# Antibody variants against a grass thioredoxin domain

The starting design is an antibody Fv with no reliably predicted position on its target, a thioredoxin domain-containing protein from the grasses (Poaceae). All structures and effects on binding here are computed, not measured, and reflect how a structure predictor judges the interface.

Target: MSLTTNVDVFKPPRRGYYWSYYIITSSQELESALAQTYPVVLMFWASWNEPCRVMMRPFRAMAVAKRWAAIFCQVDVDKFKDIVERYRVEALPTFLLLKQGVEKGRVVGAKVADLRTIIMANI

Starting design: VH: QVQLVQSGAEVKKPGASVKVSCKASGYTFTDYYINWMRQAPGQGLEWMGWIDPEDGETTYADKFQGRVTFTLDTSISTAYMELSRLRSDDTAVYYCARPEDGGPPDPQGLEIWGQGTLVTVSS VL: DVVMTQSPLSLPVTLGQPASISCRSSQSLDDDIGPSYLHWYLQKPGQSPQLLIYLEFLRASGVPDRFSGSGSGTDFTLKISRVEAEDVGVYYCMQSRQTPSTFGQGTKLEIK

Predicted structure:
């Protein structure tokens, strides 16, 4: 599951199966997502981190619930150290909600209720 | 204040038709499917189908195929359900509902419900 | 059609005690990449249904945190950690994985 540079790809067909979240495979993909008018929710994660594993299912459920209103992306911190530095991510998991590149909310740690709160307030 | 407001109770004879309206307010009508359910007295809920207000596409449960028609008047944000060739076992409260915020056309929970319309079919 | 089976059908509970309602589906409700397409509603006496839990465990807006959902595949549970008087009514599970969407038979929760 990867992003493209085409803005229209983020508006899925109204019927059928489609992507609910995106695993970022390049910095260009992230920039394309951030260029959209839709809110972007980023999950900074690592495969070796147990709190990230606990949060994967809640994150993906919220992505399904809001896929018509926001773009949900997973960023592997071991692969994208420049992005981690850019957003000053210092603990895992970290969730950012961005609107047109501007941070509107941040949750540090495996805090499902806090994540739900920022998503419902901003999306 | 998102709401769905339905038309009033109806009494019909067997063989007649009924048309129930569902007027939406407080949100963009074309962004969410309208689902129709019914509930016979003292019984559980039964899904009848949905209509996509963006393009008028419908899906009907097989049980109602050929007797039910969903229509729209988007100029007044209103959906309609018409059930023909009524029988006494069509006596029920009929509900319209839409999915949760940011909800896709695909399966999600039904967050906003109309107040219900009692349709009584008696000879 | 996916058959949804709830248990118990009648659930008397003492105020302040926990309650648990089971819902089983005849087919898996799982998405390959997401949660299960299983939702819970409460219909209070004389009212329209209200959404409690969607996509298995997400609470709808305004629903208190004493309500929680869990499960996967074909087996799902709604839990109320402490039953209050306002929780009286009929609880329904609903699947939306396959058309037609189908509901369980309902579980009537009463205060004893």
């Amino acid at each position: 599951m990867s992003l493209t540079t085409n803005v229209d790809v983020f508006k899925p067909p109204r019927r059928g199966y489609y992507w609910s979240y995106y695993i970022i495979t390049s910095s260009q993909e992230l920039e394309s997502a951030l260029a959209q008018t839709y809110p972007v929710v980023l999950m900074f994660w690592a495969s070796w981190n147990e709190p990230c594993r606990v949060m994967m299912r809640p994150f993906r459920a919220m992505a399904v619930a809001k896929r018509w209103a926001a773009i949900f992306c997973q960023v592997d911190v071991d692969k994208f150290k420049d992005i981690v530095e850019r957003y000053r991510v210092e603990a895992l998991p970290t969730f950012l909600l961005l609107k047109q590149g501007v941070e509107k909310g941040r949750v540090v740690g495996a805090k499902v209720a806090d994540l739900r709160t920022i998503i419902m307030a901003n999306i | 204040q998102v709401q769905l407001v339905q038309s009033g109770a109806e009494v019909k004879k067997p063989g007649a038709s009924v048309k129930v309206s569902c007027k939406a307010s407080g949100y963009t009508f074309t962004d969410y499917y309208i689902n129709w359910m019914r509930q016979a007295p003292g019984q559980g809920l039964e899904w009848m189908g949905w209509i996509d207000p963006e393009d008028g596409e419908t899906t009907y449960a097989d049980k109602f195929q050929g007797r039910v028609t969903f229509t729209l008047d988007t100029s007044i944000s209103t959906a309609y359900m018409e059930l023909s060739r009524l029988r006494s076992d069509d006596t029920a409260v009929y509900y319209c509902a839409r999915p949760e915020d940011g909800g896709p056309p695909d399966p999600q929970g039904l967050e906003i419900w109309g107040q219900g319309t009692l349709v009584t079919v008696s000879s | 059609d996916v058959v949804m089976t709830q248990s118990p059908l009648s659930l008397p509970v003492t105020l302040g005690q926990p309650a648990s309602i089971s819902c089983r589906s005849s087919q898996s409700l799982d998405d390959d990449i997401g949660p299960s397409y299983l939702h819970w509603y409460l219909q209070k006496p004389g009212q329209s249904p209200q959404l409690l839990i969607y996509l298995e465990f997400l609470r709808a807006s305004g629903v208190p945190d004493r309500f929680s959902g869990s499960g996967s595949g074909t087996d799902f549970t709604l839990k109320i950690s402490r039953v209050e008087a306002e929780d009286v009514g009929v609880y329904y599970c609903m699947q939306s994985r396959q058309t037609p969407s189908t509901f369980g038979q309902g579980t009537k929760l009463e205060i004893k």

Numbering runs sequentially along each chain. Each variant is built from, and compared with, the best design so far, called the parent sequence.

## VH Y33V / VL I33E

VH Tyr33 in CDR-H1 becomes valine, and VL Ile33 in CDR-L1 becomes glutamate. Without a settled pose, neither original residue has assignable contacts. Predicted binding is about the same, and neither edit is kept. The pose remains too uncertain to show whether the edits are neutral or cancel out.

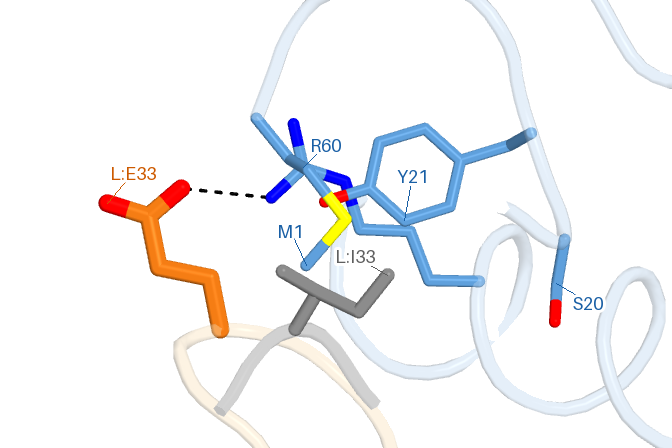
VL I33E is shown with the old side chain in gray, the new one in orange, and target Met1, Ser20, Tyr21 and Arg60 in blue. The close-ups each come from a single predicted structure, whose polar contacts are dashed; some don't hold up in repeat predictions, and the text doesn't count them.

## VH Y33K

VH Tyr33, its partners still unknown, trades its ring for a flexible, positive lysine. The variant underperforms in silico. No dependable pose emerges to explain why.

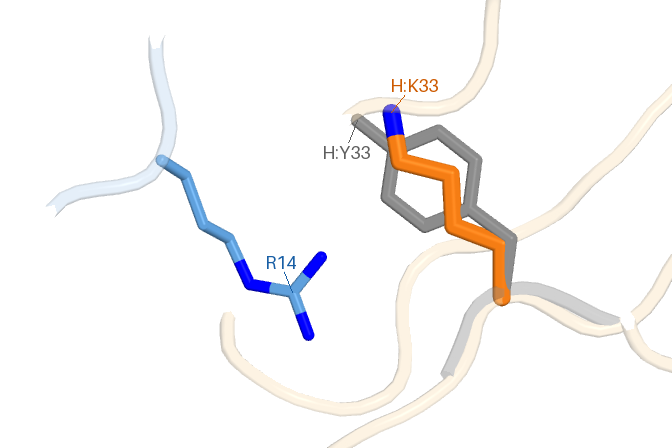
VH Y33K appears with target Arg14, the old binder overlaid on the new pose.

## VH G103T

Threonine adds a branched side chain at VH Gly103, a CDR-H3 residue with no established contacts. Predicted binding is weaker. The complex remains unresolved, but threonine may restrict backbone shapes that glycine allows.

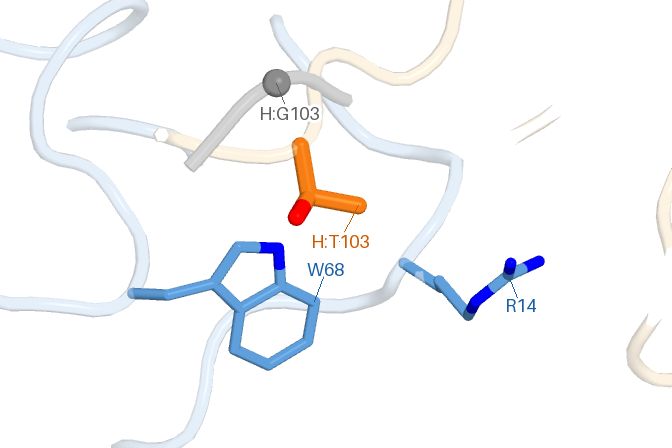
VH G103T appears with target Arg14 and Trp68, the old binder overlaid on the new pose.

## VL L55R

In CDR-L2, VL Leu55, whose contacts are likewise undefined, becomes arginine. This variant underperforms the parent sequence in silico. Its placement is uncertain, so a penalty for putting charge at a nonpolar position is only a conjecture.

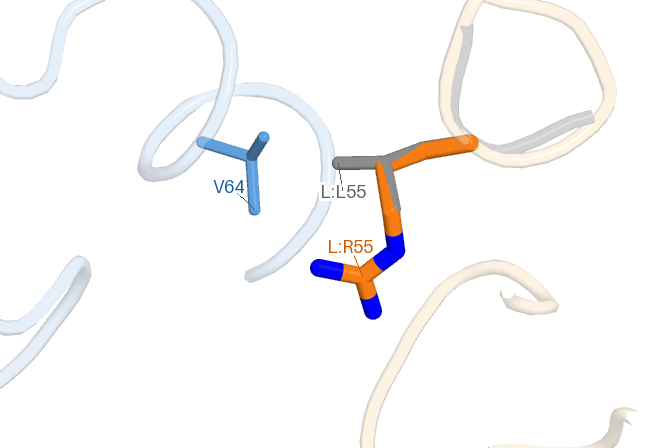
VL L55R appears with target Val64, the old binder overlaid on the new pose.

## VH G102K

Lysine replaces VH Gly102 in CDR-H3, another residue without an assignable partner. Predicted binding is stronger, and the variant becomes the parent sequence. The Fv now takes a defined pose in which VH Lys102 grazes target Trp68. So light a contact hardly explains the gain; replacing glycine here may help organize the loop.

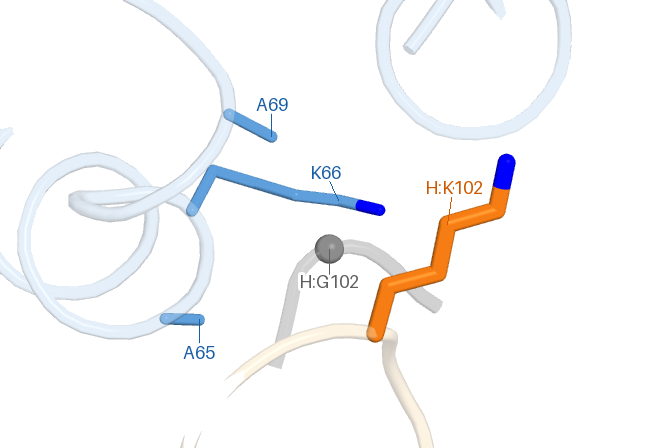
VH G102K is shown with target Ala65, Lys66 and Ala69.

## VH D101Y / VL S61W

VH Asp101, which rests against target Lys66 and forms a salt bridge with it, becomes tyrosine. VL Ser61, just brushing target Arg116, becomes tryptophan. The variant underperforms by a wide margin in silico and loses its defined pose. Removing the charge pair is a plausible cause, although the bulky tryptophan could also contribute.

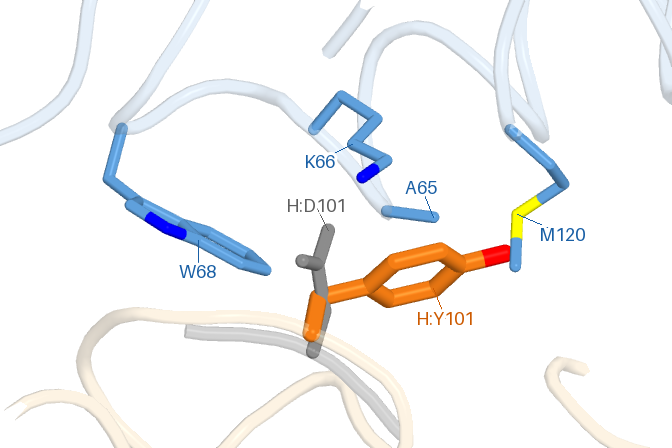
VH D101Y is shown with target Ala65, Lys66, Trp68 and Met120.

## VL D32E

VL Asp32 in CDR-L1 lies against target Leu3, and glutamate lengthens it by a methylene. Predicted binding is essentially unchanged, so the parent sequence stands. VL Glu32 only skims that leucine, suggesting that the contact contributes little.

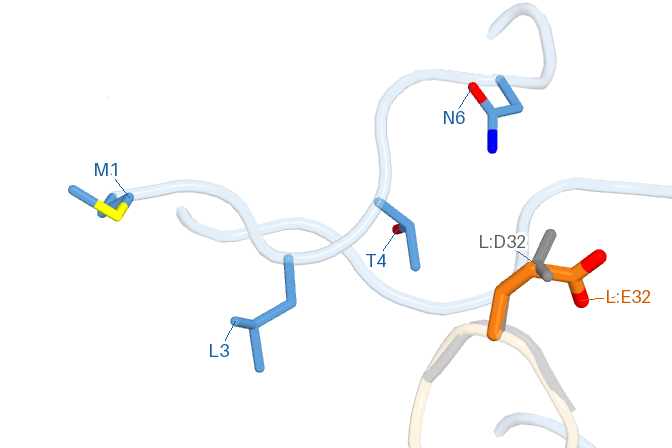
VL D32E is shown with target Met1, Leu3, Thr4 and Asn6.

## VL P35R/Y37T

In CDR-L1, VL Pro35 sits on Ala61 and Val64 of a target helix, and VL Tyr37 also meets that valine. They become arginine and threonine, respectively. Predicted binding is far weaker, and no reliable pose remains. Added charge and a lost ring could each spoil this nonpolar fit, but their effects cannot be separated.

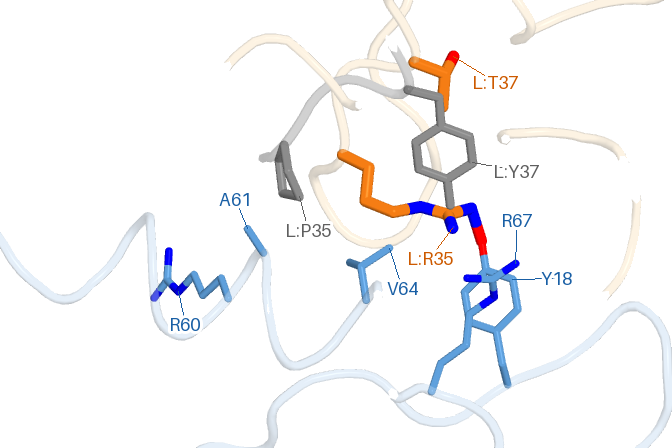
VL P35R/Y37T is shown with target Tyr18, Arg60, Ala61, Val64 and Arg67.

## VH G103A / VL P35T

Alanine replaces VH Gly103, which lightly contacts target Trp68, while threonine replaces VL Pro35 against target Ala61 and Val64. In silico, the variant greatly underperforms. Its position becomes uncertain, perhaps because CDR-H3 needs glycine's freedom, because a hydroxyl suits the nonpolar patch poorly, or both.

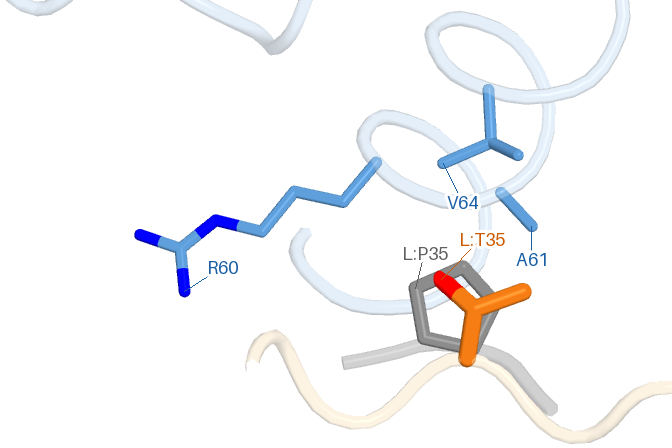
VL P35T is shown with target Arg60, Ala61 and Val64.

## VL P35V

VL Pro35, against target Ala61 and Val64, changes to valine. The variant outperforms the parent sequence in silico and takes its place. VL Val35 keeps those contacts and also reaches target Arg60. Valine probably preserves the nonpolar fit while releasing proline's backbone constraint.

The interface also shifts elsewhere. VH Asp106 gains a salt bridge to target Arg67 as VL Asp31 loses its own, and VL Arg59 gains a backbone hydrogen bond to target Arg116. Packing is lost between VH Asp101 and target Lys66, and between VL Ile33 and target Val64.

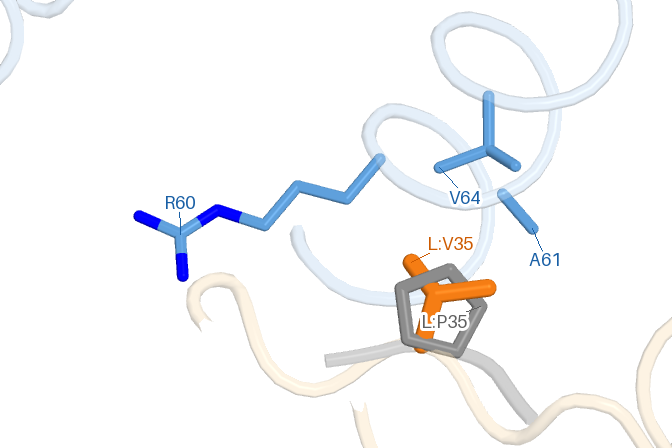
VL P35V is shown with target Arg60, Ala61 and Val64.

## VH G103D

VH Gly103, still just within reach of target Trp68, becomes aspartate. Predicted binding is much weaker. VH Asp103 presses against the tryptophan and VH Tyr33 now meets target Arg15, so the contacts do not explain the loss. Together with the threonine and alanine variants, this suggests that the loop depends on glycine here.

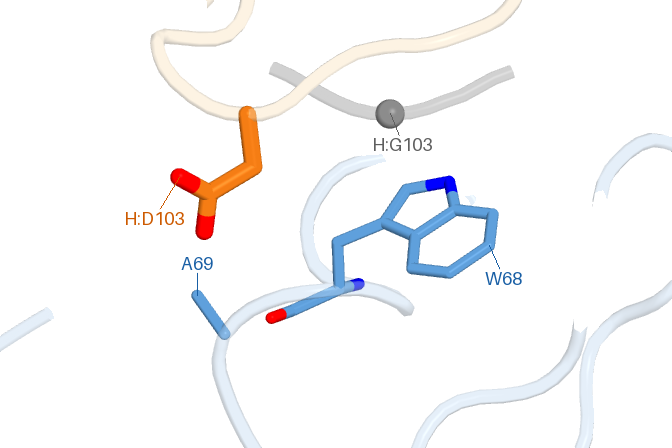
VH G103D appears with target Trp68 and Ala69, the old binder overlaid on the new pose.

## VH D106Y

Tyrosine replaces VH Asp106, the CDR-H3 residue salt-bridged to target Arg67. The variant underperforms in silico. VH Tyr106 finds no consistent partner, so the edit appears to give up a charge pair without compensation.

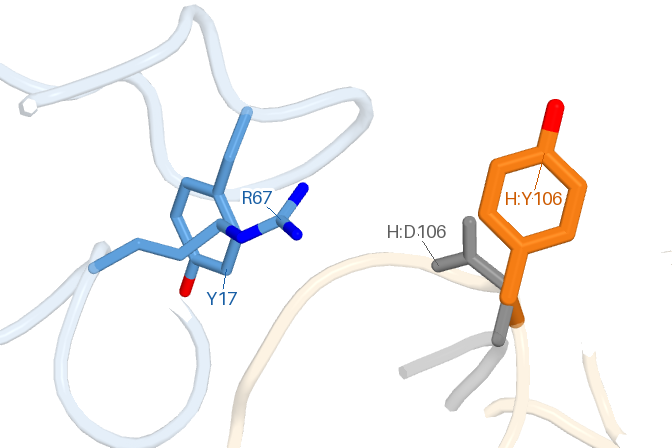
VH D106Y is shown with target Tyr17 and Arg67.

## VL Y37D

VL Tyr37, resting on target Val64, becomes aspartate. Predicted binding is far weaker, and the Fv can no longer be placed reliably. Both variants lacking this tyrosine fare poorly, suggesting that small polar groups cannot replace its ring against the valine.

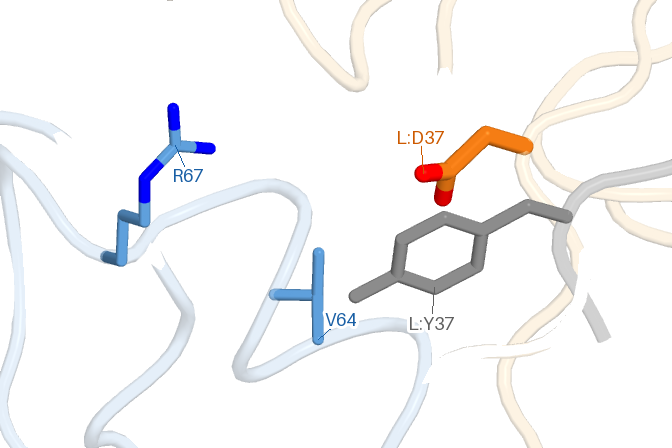
VL Y37D is shown with target Val64 and Arg67.

## VL I33Y

Tyrosine replaces VL Ile33, which nestles against target Tyr21 and Arg60 and makes a backbone hydrogen bond to the latter. In silico, the variant underperforms. VL Tyr33 retains the packing and adds target Tyr18, but the hydrogen bond disappears. The larger ring may push the loop out of bonding position.

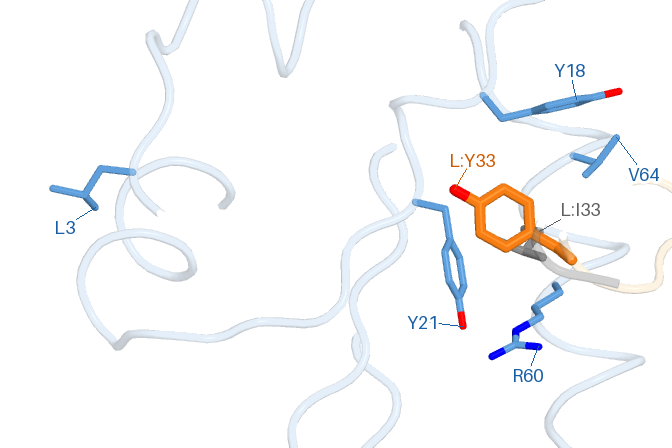
VL I33Y is shown with target Leu3, Tyr18, Tyr21, Arg60 and Val64.

## VH E54R / VL F57L

VH Glu54 in CDR-H2, which has no persistent target contact, becomes arginine. VL Phe57 in CDR-L2, lying on target Arg57, Pro58 and Ala61, becomes leucine. Predicted binding is far stronger, and both edits are kept.

VH Arg54 lies against target Arg15 despite their like charges, VL Leu57 retains phenylalanine's partners, and framework VL Tyr54 gains a hydrogen bond to target Arg116. Nearby VH Asp52 and Asp55 may offset the repulsion between the arginines, while leucine may fit the helix more comfortably. Neither edit can be credited alone.

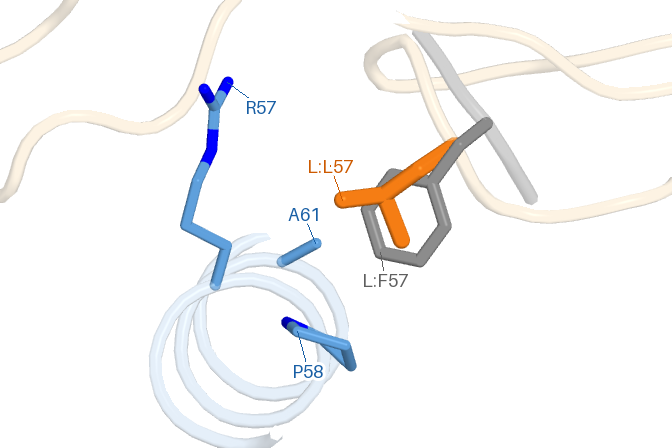
VL F57L is shown with target Arg57, Pro58 and Ala61.

## The design carrying VH E54R/G102K and VL P35V/F57L

This last variant is the best overall. It far outperforms the starting design in silico, and its interface is predicted with confidence.

Final design: VH: QVQLVQSGAEVKKPGASVKVSCKASGYTFTDYYINWMRQAPGQGLEWMGWIDPRDGETTYADKFQGRVTFTLDTSISTAYMELSRLRSDDTAVYYCARPEDKGPPDPQGLEIWGQGTLVTVSS VL: DVVMTQSPLSLPVTLGQPASISCRSSQSLDDDIGVSYLHWYLQKPGQSPQLLIYLELLRASGVPDRFSGSGSGTDFTLKISRVEAEDVGVYYCMQSRQTPSTFGQGTKLEIK

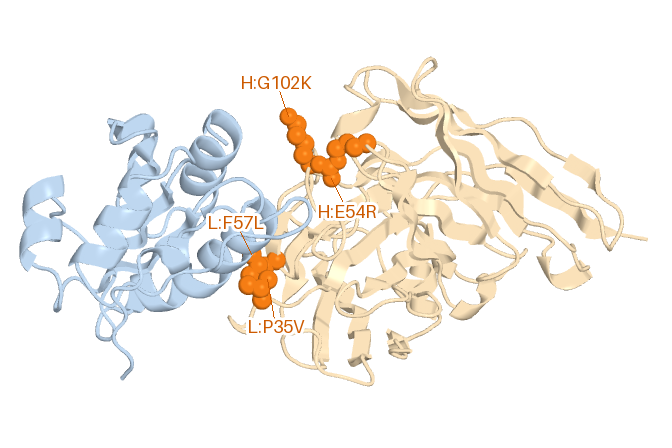
The final complex shows the target in pale blue and the binder in pale orange, with side chains that differ from the start as orange spheres.

## What the target wants from a binder

The predictions favor nonpolar cover for the target's helical surface around Ala61 and Val64, supplied by VL Val35, Tyr37, Leu55, Leu57 and Leu58, with VH Pro107. Beside this patch, VL Ile33 combines aliphatic packing with a backbone hydrogen bond to target Arg60. Target Trp68 is held by VH Asp101, Lys102 and Pro104, in a loop that appears to need Gly103.

They also favor acidic partners for the surrounding positive charges. In the final model, VH Asp52 and Asp55 pair with target Arg15, VH Asp101 with target Lys66, and VL Glu56 with target Arg57. VL Tyr54 and Arg59 add hydrogen bonds to target Arg116. Aspartate is preferred to tyrosine at VH 106, although its salt bridge is not evident in the final model, and VH Arg54 is supported only together with VL Leu57.

The predictions argue against adding a side chain at VH 103, placing small polar residues at VL 37, introducing charge at VL 55, or exchanging salt bridges and hydrogen bonds for aromatic bulk.